The target is the BRA-3-like lectin of Pollicipes pollicipes.

Target sequence: MIRLLILGAVLAAPSASVQTCPGTGGWLALPNKVDLSDIACYWVSDYASSWDAASHACKQMSTANHPVELASIHSMWENAFVFDNVTNKHTAWLGLNKREQDDWHWEDKTREDFQFWLAEFPVDNDMECATFTDQLNSRCGEWVNADCATNLYFVCKTPAAA

Starting binder sequence: MEKTAEEYEEEMVELRDKFDEIELKITENNKTLTEEEKQELFDQGKQTLKEVLIAEIKRVKLVNGPGDESINNLEKRVYQ

Co-folded model of the target and the binder:
Amino acid sequence: MIRLLILGAVLAAPSASVQTCPGTGGWLALPNKVDLSDIACYWVSDYASSWDAASHACKQMSTANHPVELASIHSMWENAFVFDNVTNKHTAWLGLNKREQDDWHWEDKTREDFQFWLAEFPVDNDMECATFTDQLNSRCGEWVNADCATNLYFVCKTPAAA
Amino acid sequence: MEKTAEEYEEEMVELRDKFDEIELKITENNKTLTEEEKQELFDQGKQTLKEVLIAEIKRVKLVNGPGDESINNLEKRVYQ
Repeated sequence: MIRLLILGAVLAAPSASVQTCPGTGGWLALPNKVDLSDIACYWVSDYASSWDAASHACKQMSTANHPVELASIHSMWENAFVFDNVTNKHTAWLGLNKREQDDWHWEDKTREDFQFWLAEFPVDNDMECATFTDQLNSRCGEWVNADCATNLYFVCKTPAAA
Repeated sequence: MEKTAEEYEEEMVELRDKFDEIELKITENNKTLTEEEKQELFDQGKQTLKEVLIAEIKRVKLVNGPGDESINNLEKRVYQ
């Protein structure tokens, strides 16, 4: 008796498979796959800050379902979306830095599996934070290292919640 | 003739495959491509991404209606 309705109820249950971004504040979703199984959410500041203040601001936006960090970039697809559609082709802080280590790494601790440095960058100096270049002739969203104390707009990223 | 949500999904898959092919051309030929050839491939990739985003906007409006905040935010960015 109990099992006679299980098949229909399971199959008829509405799919809540849509992953969503945080509900306020102008978050943008990247449709990485059509089935929506791998979505990230991005937010760009409307004010400038140092890299450290930007990182803190992103982390302060975190909720139980949405850990928020300065954005990491892992493909040309993601880089093009963030640069063109999130920052509107403007310079902004990314989570790439070497402030407390001798190697470049993402603040969100994801793998360093994609690199898009502008030619001749990073310069081997004490500029330990990375941003999209502001060079007028480069419109592909290449990265440069910069002084972490510089006030720039910044991009936060979080995974979409199921 | 209006596309269905499924037809937009199929379009997005094809466009994403096209984008992936463009990315592969850039990465496999980075030592032999001229700067002009690289820029053309990047422009094709950006146009392909824009087409995916437009298809997604139309798909989500068919499925969820016009009130989805994230898709409305995306639409403002894509059509600006």

All structures and outcomes here are computed predictions rather than measurements, and real binding may differ.

Variant 1 changes the binder from F to N at position 19, in helix 1, and from R to F at position 77, in helix 3. The modelled interaction gets much weaker. Binder F19 rests against target M76 and W77, while the smaller, polar asparagine keeps only W77. Binder R77 lies against target L28 and hydrogen-bonds to the backbone of N85 and V86. Phenylalanine cannot make those bonds and meets target F81 in a different binding arrangement. Either edit could be responsible, and the starting design remains the parent.

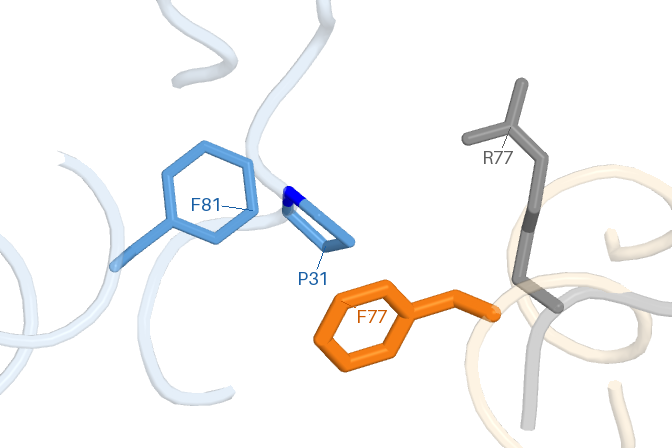
R to F at position 77 near target P31 and F81, with the parent overlaid on the variant, the old side chain gray, the new one orange and target residues blue. Here and below, any dashes link polar atoms that lie close in one sampled model; the text counts only contacts that most of the models share.

Variant 2 changes F to R at position 42 and K to S at position 46, both in helix 2, and is a better predicted binder. Position 42 keeps target F116 and C140 but releases M76. Serine hydrogen-bonds to target D84, replacing lysine's salt bridge to that residue and its bond to the R139 backbone. Binder E23 and I26 also lose contacts with target M76, so the contacts do not readily explain the gain. Both edits pass into the new parent.

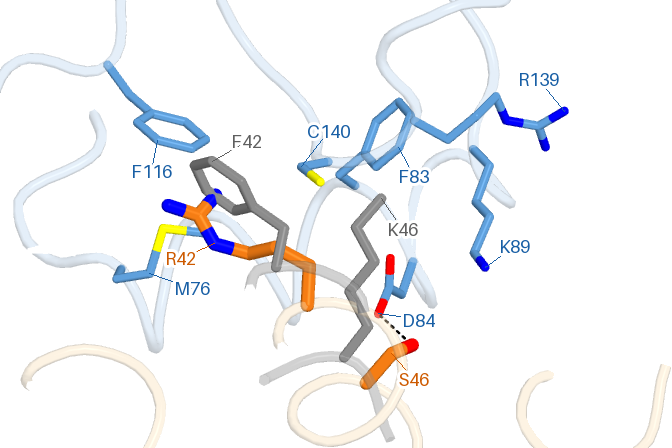
F to R at position 42 and K to S at position 46, among target M76, D84, F116, R139 and C140.

Variant 3, with R to K at position 16 in helix 1 and L to H at position 74 in helix 3, is inferior by the score. Lysine retains arginine's contact with target W77 but loses V34. Histidine keeps leucine's contact with target F81 and adds L28 and A29, including a backbone hydrogen bond to A29. The shorter lysine, or the cost of burying a polar ring, may outweigh these additions. Neither edit is kept.

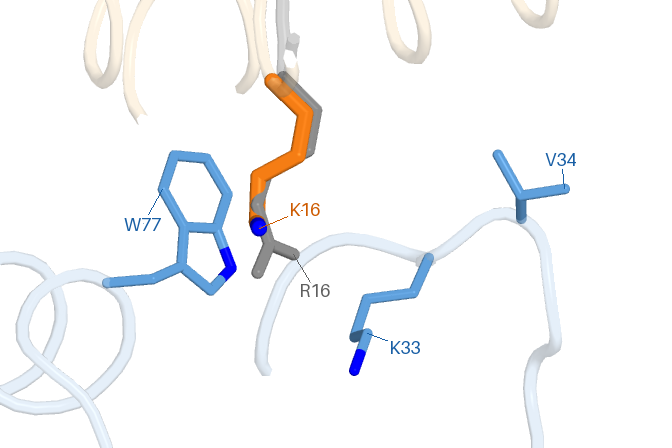
R to K at position 16, beside target K33, V34 and W77.

Variant 4 changes E to Y at position 23 in helix 1, which is predicted to impair binding. Both side chains touch target M76, and the differences appear elsewhere. Binder R42 and L49 gain contacts with target D84 while losing F116 and F81, respectively, and binder R16 leaves target V34. Accommodating the bulky ring may disturb this nonpolar packing. The parent keeps E23.

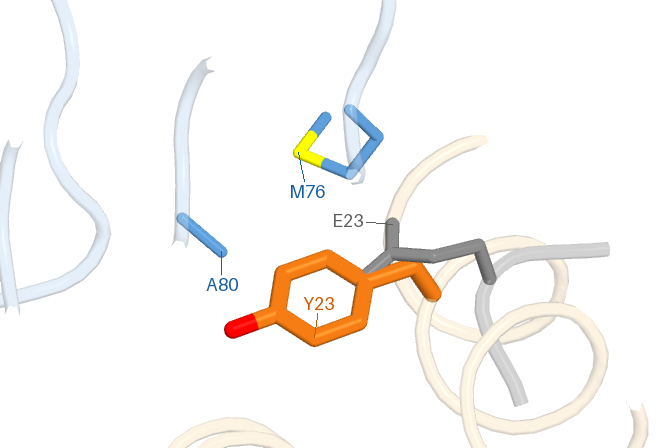
E to Y at position 23, beside target M76 and A80.

Variant 5 combines N to I at position 73 with R to L at position 77, both in helix 3, and is expected to be a much weaker binder. The binder docks differently, and position 73 exchanges faint contacts with target G26 and L28 for faint ones with Q19, A29 and I39. Leucine at 77 finds target L30, P31 and F81, but these hydrophobic contacts apparently cannot replace arginine's backbone hydrogen bonds. Both edits are discarded.

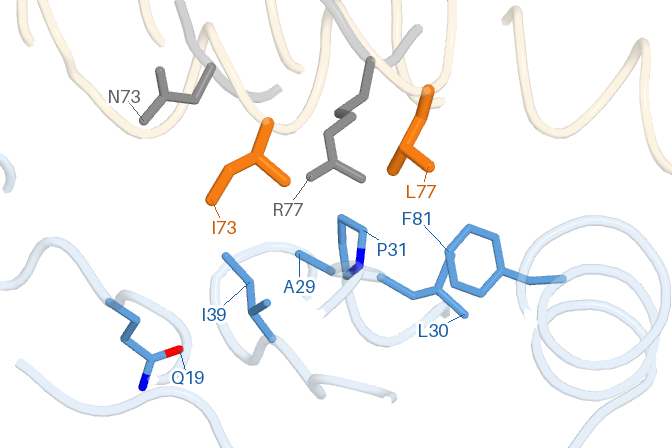
N to I at position 73 and R to L at position 77, with the parent overlaid, near target Q19, A29, L30, P31, I39 and F81.

In variant 6, L to V at position 49 in helix 2 and R to V at position 77 give a far poorer predicted binder. Binder L49 fits against target W77, A80 and F81, whereas the shorter valine reaches only W77. Valine at 77 touches target F81 in place of L28, N85 and V86, and the docking changes. Both lost packing and lost hydrogen bonds plausibly contribute, and the parent stands.

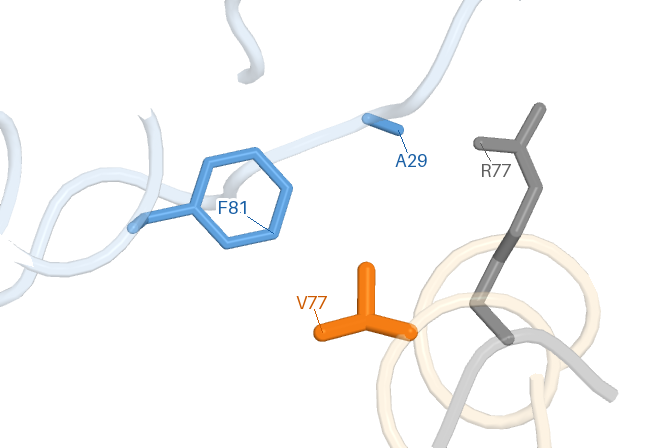
R to V at position 77, with the parent overlaid, near target A29 and F81.

Variant 7 changes only L to K at position 49, and the modelled interaction gets much weaker. The binder can no longer be placed reliably, so lysine's contacts are unknown. The likely problem is a charge in the hydrophobic patch formed by target W77, A80 and F81, where it would shed water with little compensation. L49 stays.

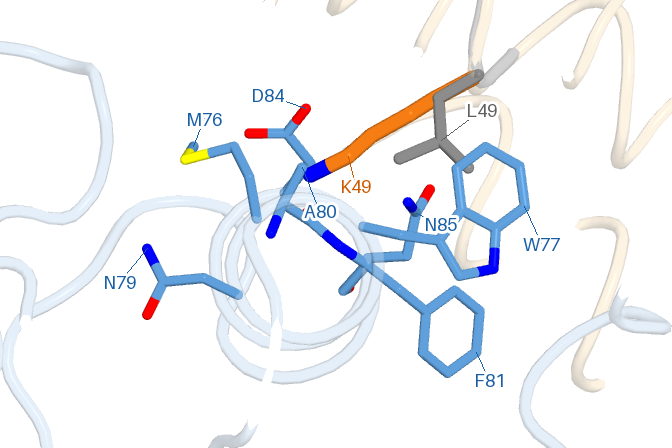
L to K at position 49, overlaid on the parent's pose, among target residues including W77, A80 and F81.

Variant 8 changes N to Q at position 64 in helix 2 and is superior by the score. Asparagine has no consistent partner, while glutamine, longer by a methylene group, just reaches target V18. Binder V13 also gains contact with target L36. The extra reach may help seat the binder, although so light a touch is only a partial explanation. This variant becomes the parent.

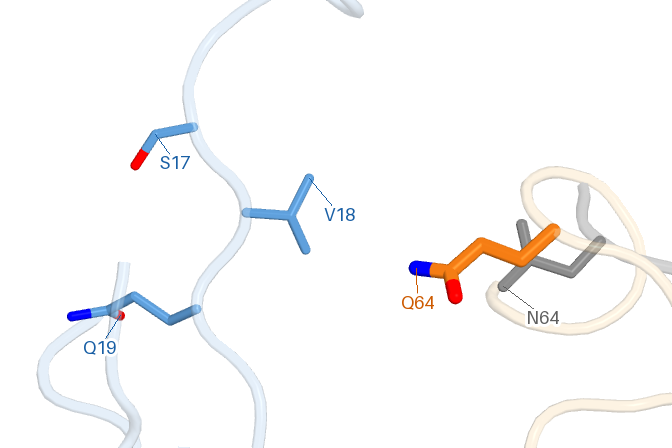
N to Q at position 64, near target S17, V18 and Q19.

Variant 9, with E to F at position 9 in helix 1, is a poorer predicted binder. Glutamate grazes target L36, but phenylalanine settles against target L11, and binder V13 loses its own contact with L36. The ring may be gaining a partner at the expense of existing packing. The edit is not adopted.

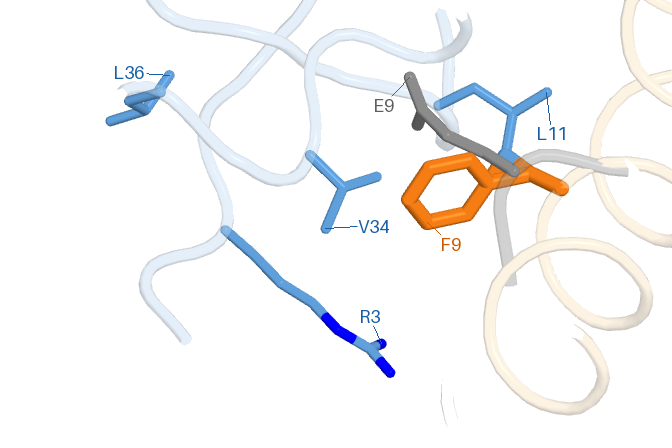
E to F at position 9, with target R3, L11, V34 and L36.

Variant 10 pairs R to I at position 42 with E to P at position 69 in helix 3, and is predicted to impair binding greatly. Isoleucine keeps target C140 but loses F116. Proline sits against target G23, where glutamate only skims G23 through G26. A salt bridge forms between binder K38 and target E142, while binder V13 loses target L36. Shorter reach at 42 or proline's constraint on the backbone could explain the decline. Neither edit is retained.

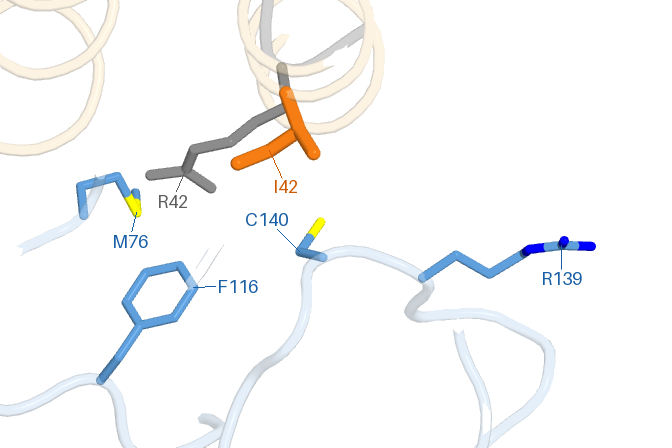
R to I at position 42, among target M76, F116, R139 and C140.

Variant 11 changes M to I at position 12 in helix 1 and R to W at position 77, and is far inferior by the score. In the parent, M12 touches target L36 and R77 bonds to the target backbone at N85 and V86. The variant yields no dependable arrangement to compare. A rigid indole probably cannot reproduce arginine's bonding, though the branched isoleucine may also matter. The parent is unchanged.

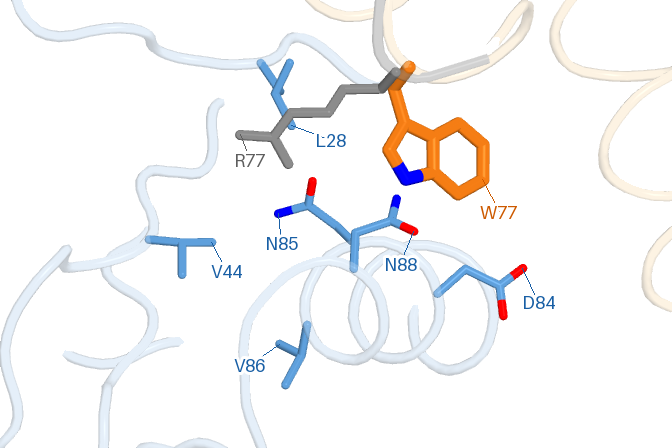
R to W at position 77, near target L28, V44, D84, N85, V86 and N88.

Variant 12 carries N to E at position 30 in helix 1 and K to A at position 58 in helix 2, and is expected to be a weaker binder. Neither position engages the target consistently, before or after. Binder L53 gains target P31 and N85, while binder M12 and V13 both lose target L36. The effect seems indirect, perhaps through the more negative charge or altered helix placement. Both edits are dropped.

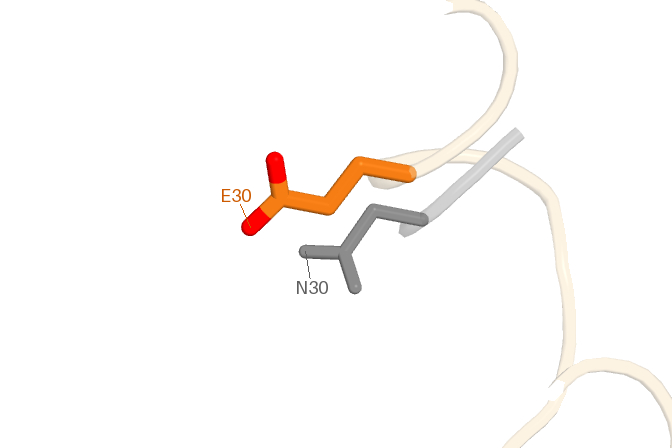
N to E at position 30, with no target residue near enough to show.

Variant 13 changes E to F at position 9 and E to F at position 56 in helix 2, and the modelled interaction gets stronger. Binder E56 has no regular partner, but F56 lies against target A29, P31 and I39, a nonpolar surface suited to an aromatic ring. Binder F9 now rests on target L36 and S37. Binder R16 adds target L36 and binder Q64 bonds to the backbone of target V18, although binder N73 loses target G26 and W27. Because F9 alone is unfavorable in the same parent, F56 appears to make the difference, directly or by helping F9 settle. Both edits enter the new parent.

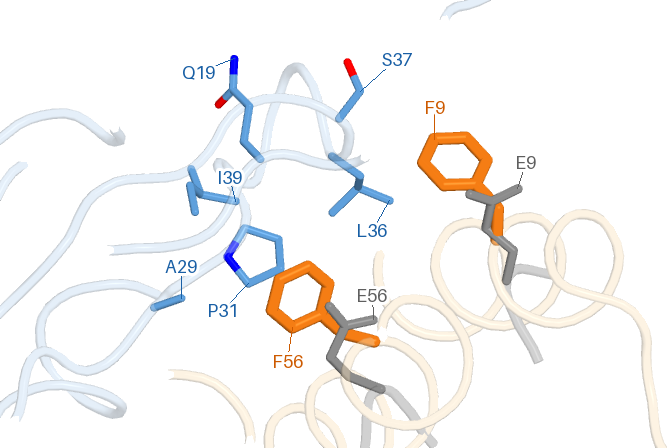
E to F at positions 9 and 56, with target Q19, A29, P31, L36, S37 and I39.

Variant 14, with R to D at position 16 and D to Q at position 20 in helix 1, is a much poorer predicted binder. Binder R16 spans target K33, L36 and W77 and hydrogen-bonds to the K33 backbone, while the short aspartate reaches only V34. Binder D20 forms a salt bridge with target K33, but neutral glutamine merely brushes W77. Binder M12 and V13 also lose target L36, suggesting that helix 1 loosens its hold on this loop. The parent keeps R16 and D20.

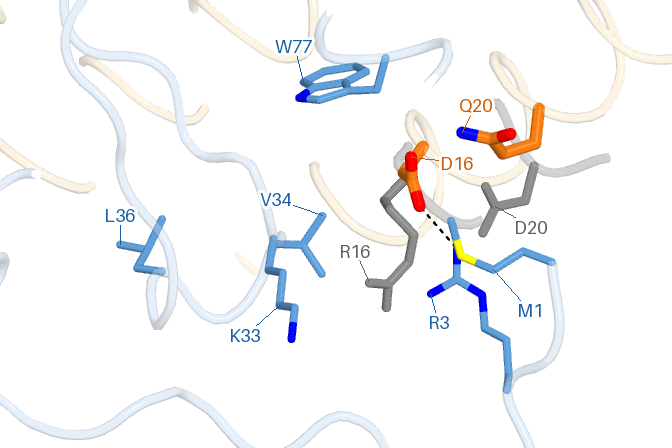
R to D at position 16 and D to Q at position 20, near target residues including K33, V34, L36 and W77.

Variant 15 changes D to W at position 20 and L to T at position 53 in helix 2, and is expected to be a far weaker binder. Position 20 loses its salt bridge to target K33, position 53 loses its hydrophobic contact with target F81, and neither replacement finds a lasting partner. The binder shifts, giving up helix 1 contacts with target P31, L36 and S37. The two effects cannot be separated, and neither edit is kept.

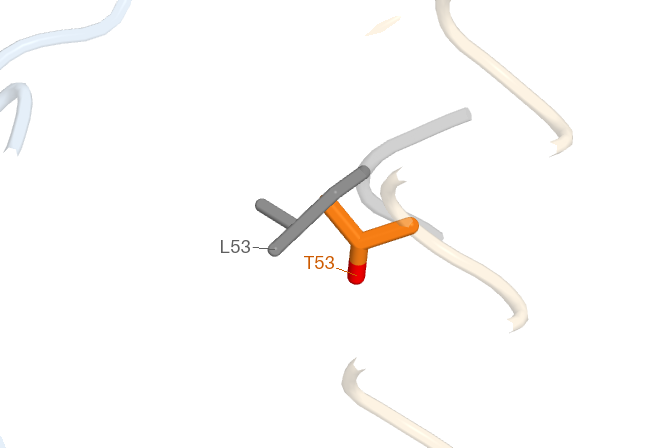
L to T at position 53, with the parent overlaid and no target residue near enough to show.

Variant 16 changes E to Q at position 69 and L to V at position 74, leaving predicted binding about the same. Glutamine has a lighter hold on target G23 than glutamate, while valine keeps target F81 and adds L28 and A29. Binder S70 and N73 also gain target L28, but binder Q64 loses its bond to target V18. Gains and losses appear to cancel, and the parent is retained.

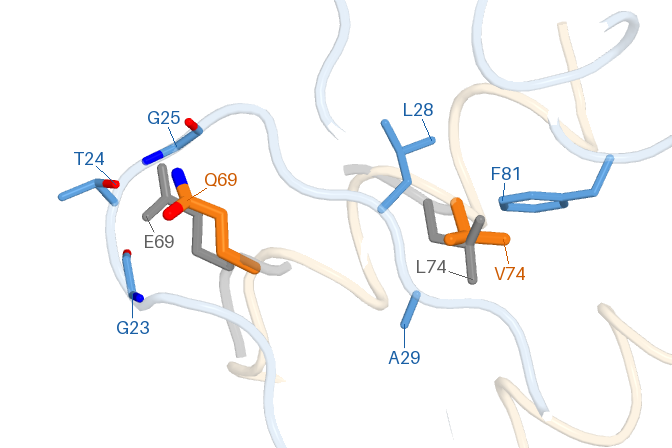
E to Q at position 69 and L to V at position 74, with target G23, T24, G25, L28, A29 and F81.

Variant 17 changes F to M at position 19 and is predicted to impair binding. Methionine touches the same target residues, M76 and W77. Binder E23 gains a hydrogen bond to the backbone of target M76, while binder F9 loses target S37. A flat, rigid ring may fit beside W77 better than a flexible chain, though the contacts alone do not establish this. F19 stays.

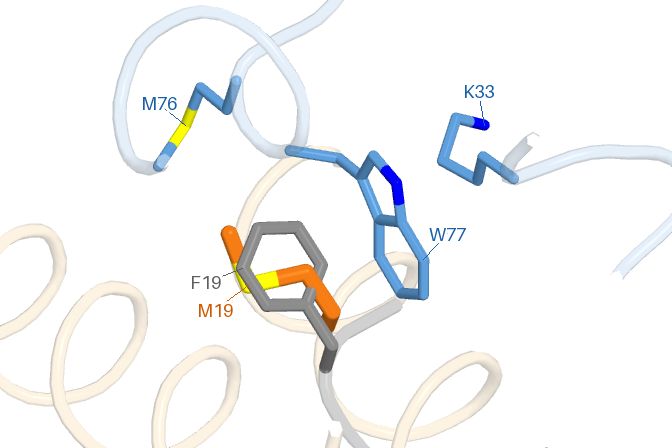
F to M at position 19, beside target K33, M76 and W77.

The best design overall is variant 13, a far better predicted binder than the start. It carries E to F at positions 9 and 56, F to R at position 42, K to S at position 46 and N to Q at position 64.

Final binder sequence: MEKTAEEYFEEMVELRDKFDEIELKITENNKTLTEEEKQELRDQGSQTLKEVLIAFIKRVKLVQGPGDESINNLEKRVYQ

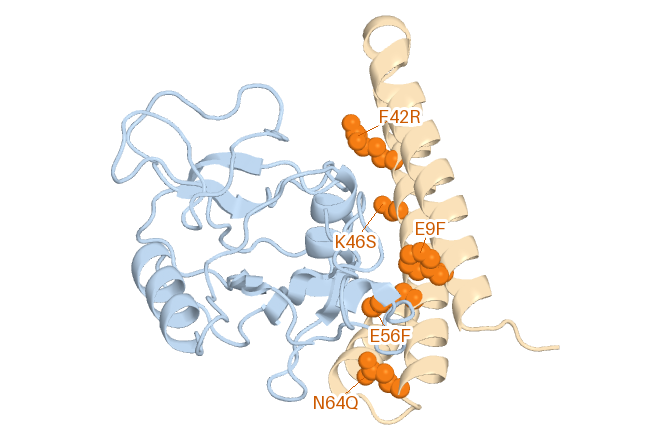
The final complex, with the target pale blue, the binder pale orange and side chains that differ from the start as orange spheres.

The predictions favor a binder that covers target M76, W77, A80 and F81 with hydrophobic side chains: an aromatic ring at position 19 and leucines at 49 and 53, supported by V52 and an aliphatic residue at 74. They favor extending this surface with phenylalanine at 56, against target A29, P31 and I39. Phenylalanine at 9 is favored only in that pairing, where it joins binder M12 and V13 around target L36.

Around this nonpolar center, the preferred design makes specific polar contacts. Arginine at 77 bonds to the target backbone at N85 and V86, and every variant replacing it fares much worse, although each also carries another edit. Arginine at 16 and aspartate at 20 hold target K33, and glutamine at 64 reaches the backbone of target V18. Arginine at 42 and serine at 46 are favored as a pair, the first against target F116 and C140 and the second bonded to D84.

The predictions argue against placing a charge at 49, removing the ring at 19, putting tyrosine at 23, or trading the polar anchors for side chains that cannot make their bonds. They also caution against edits that add a local contact while pulling helix 1 away from target L36.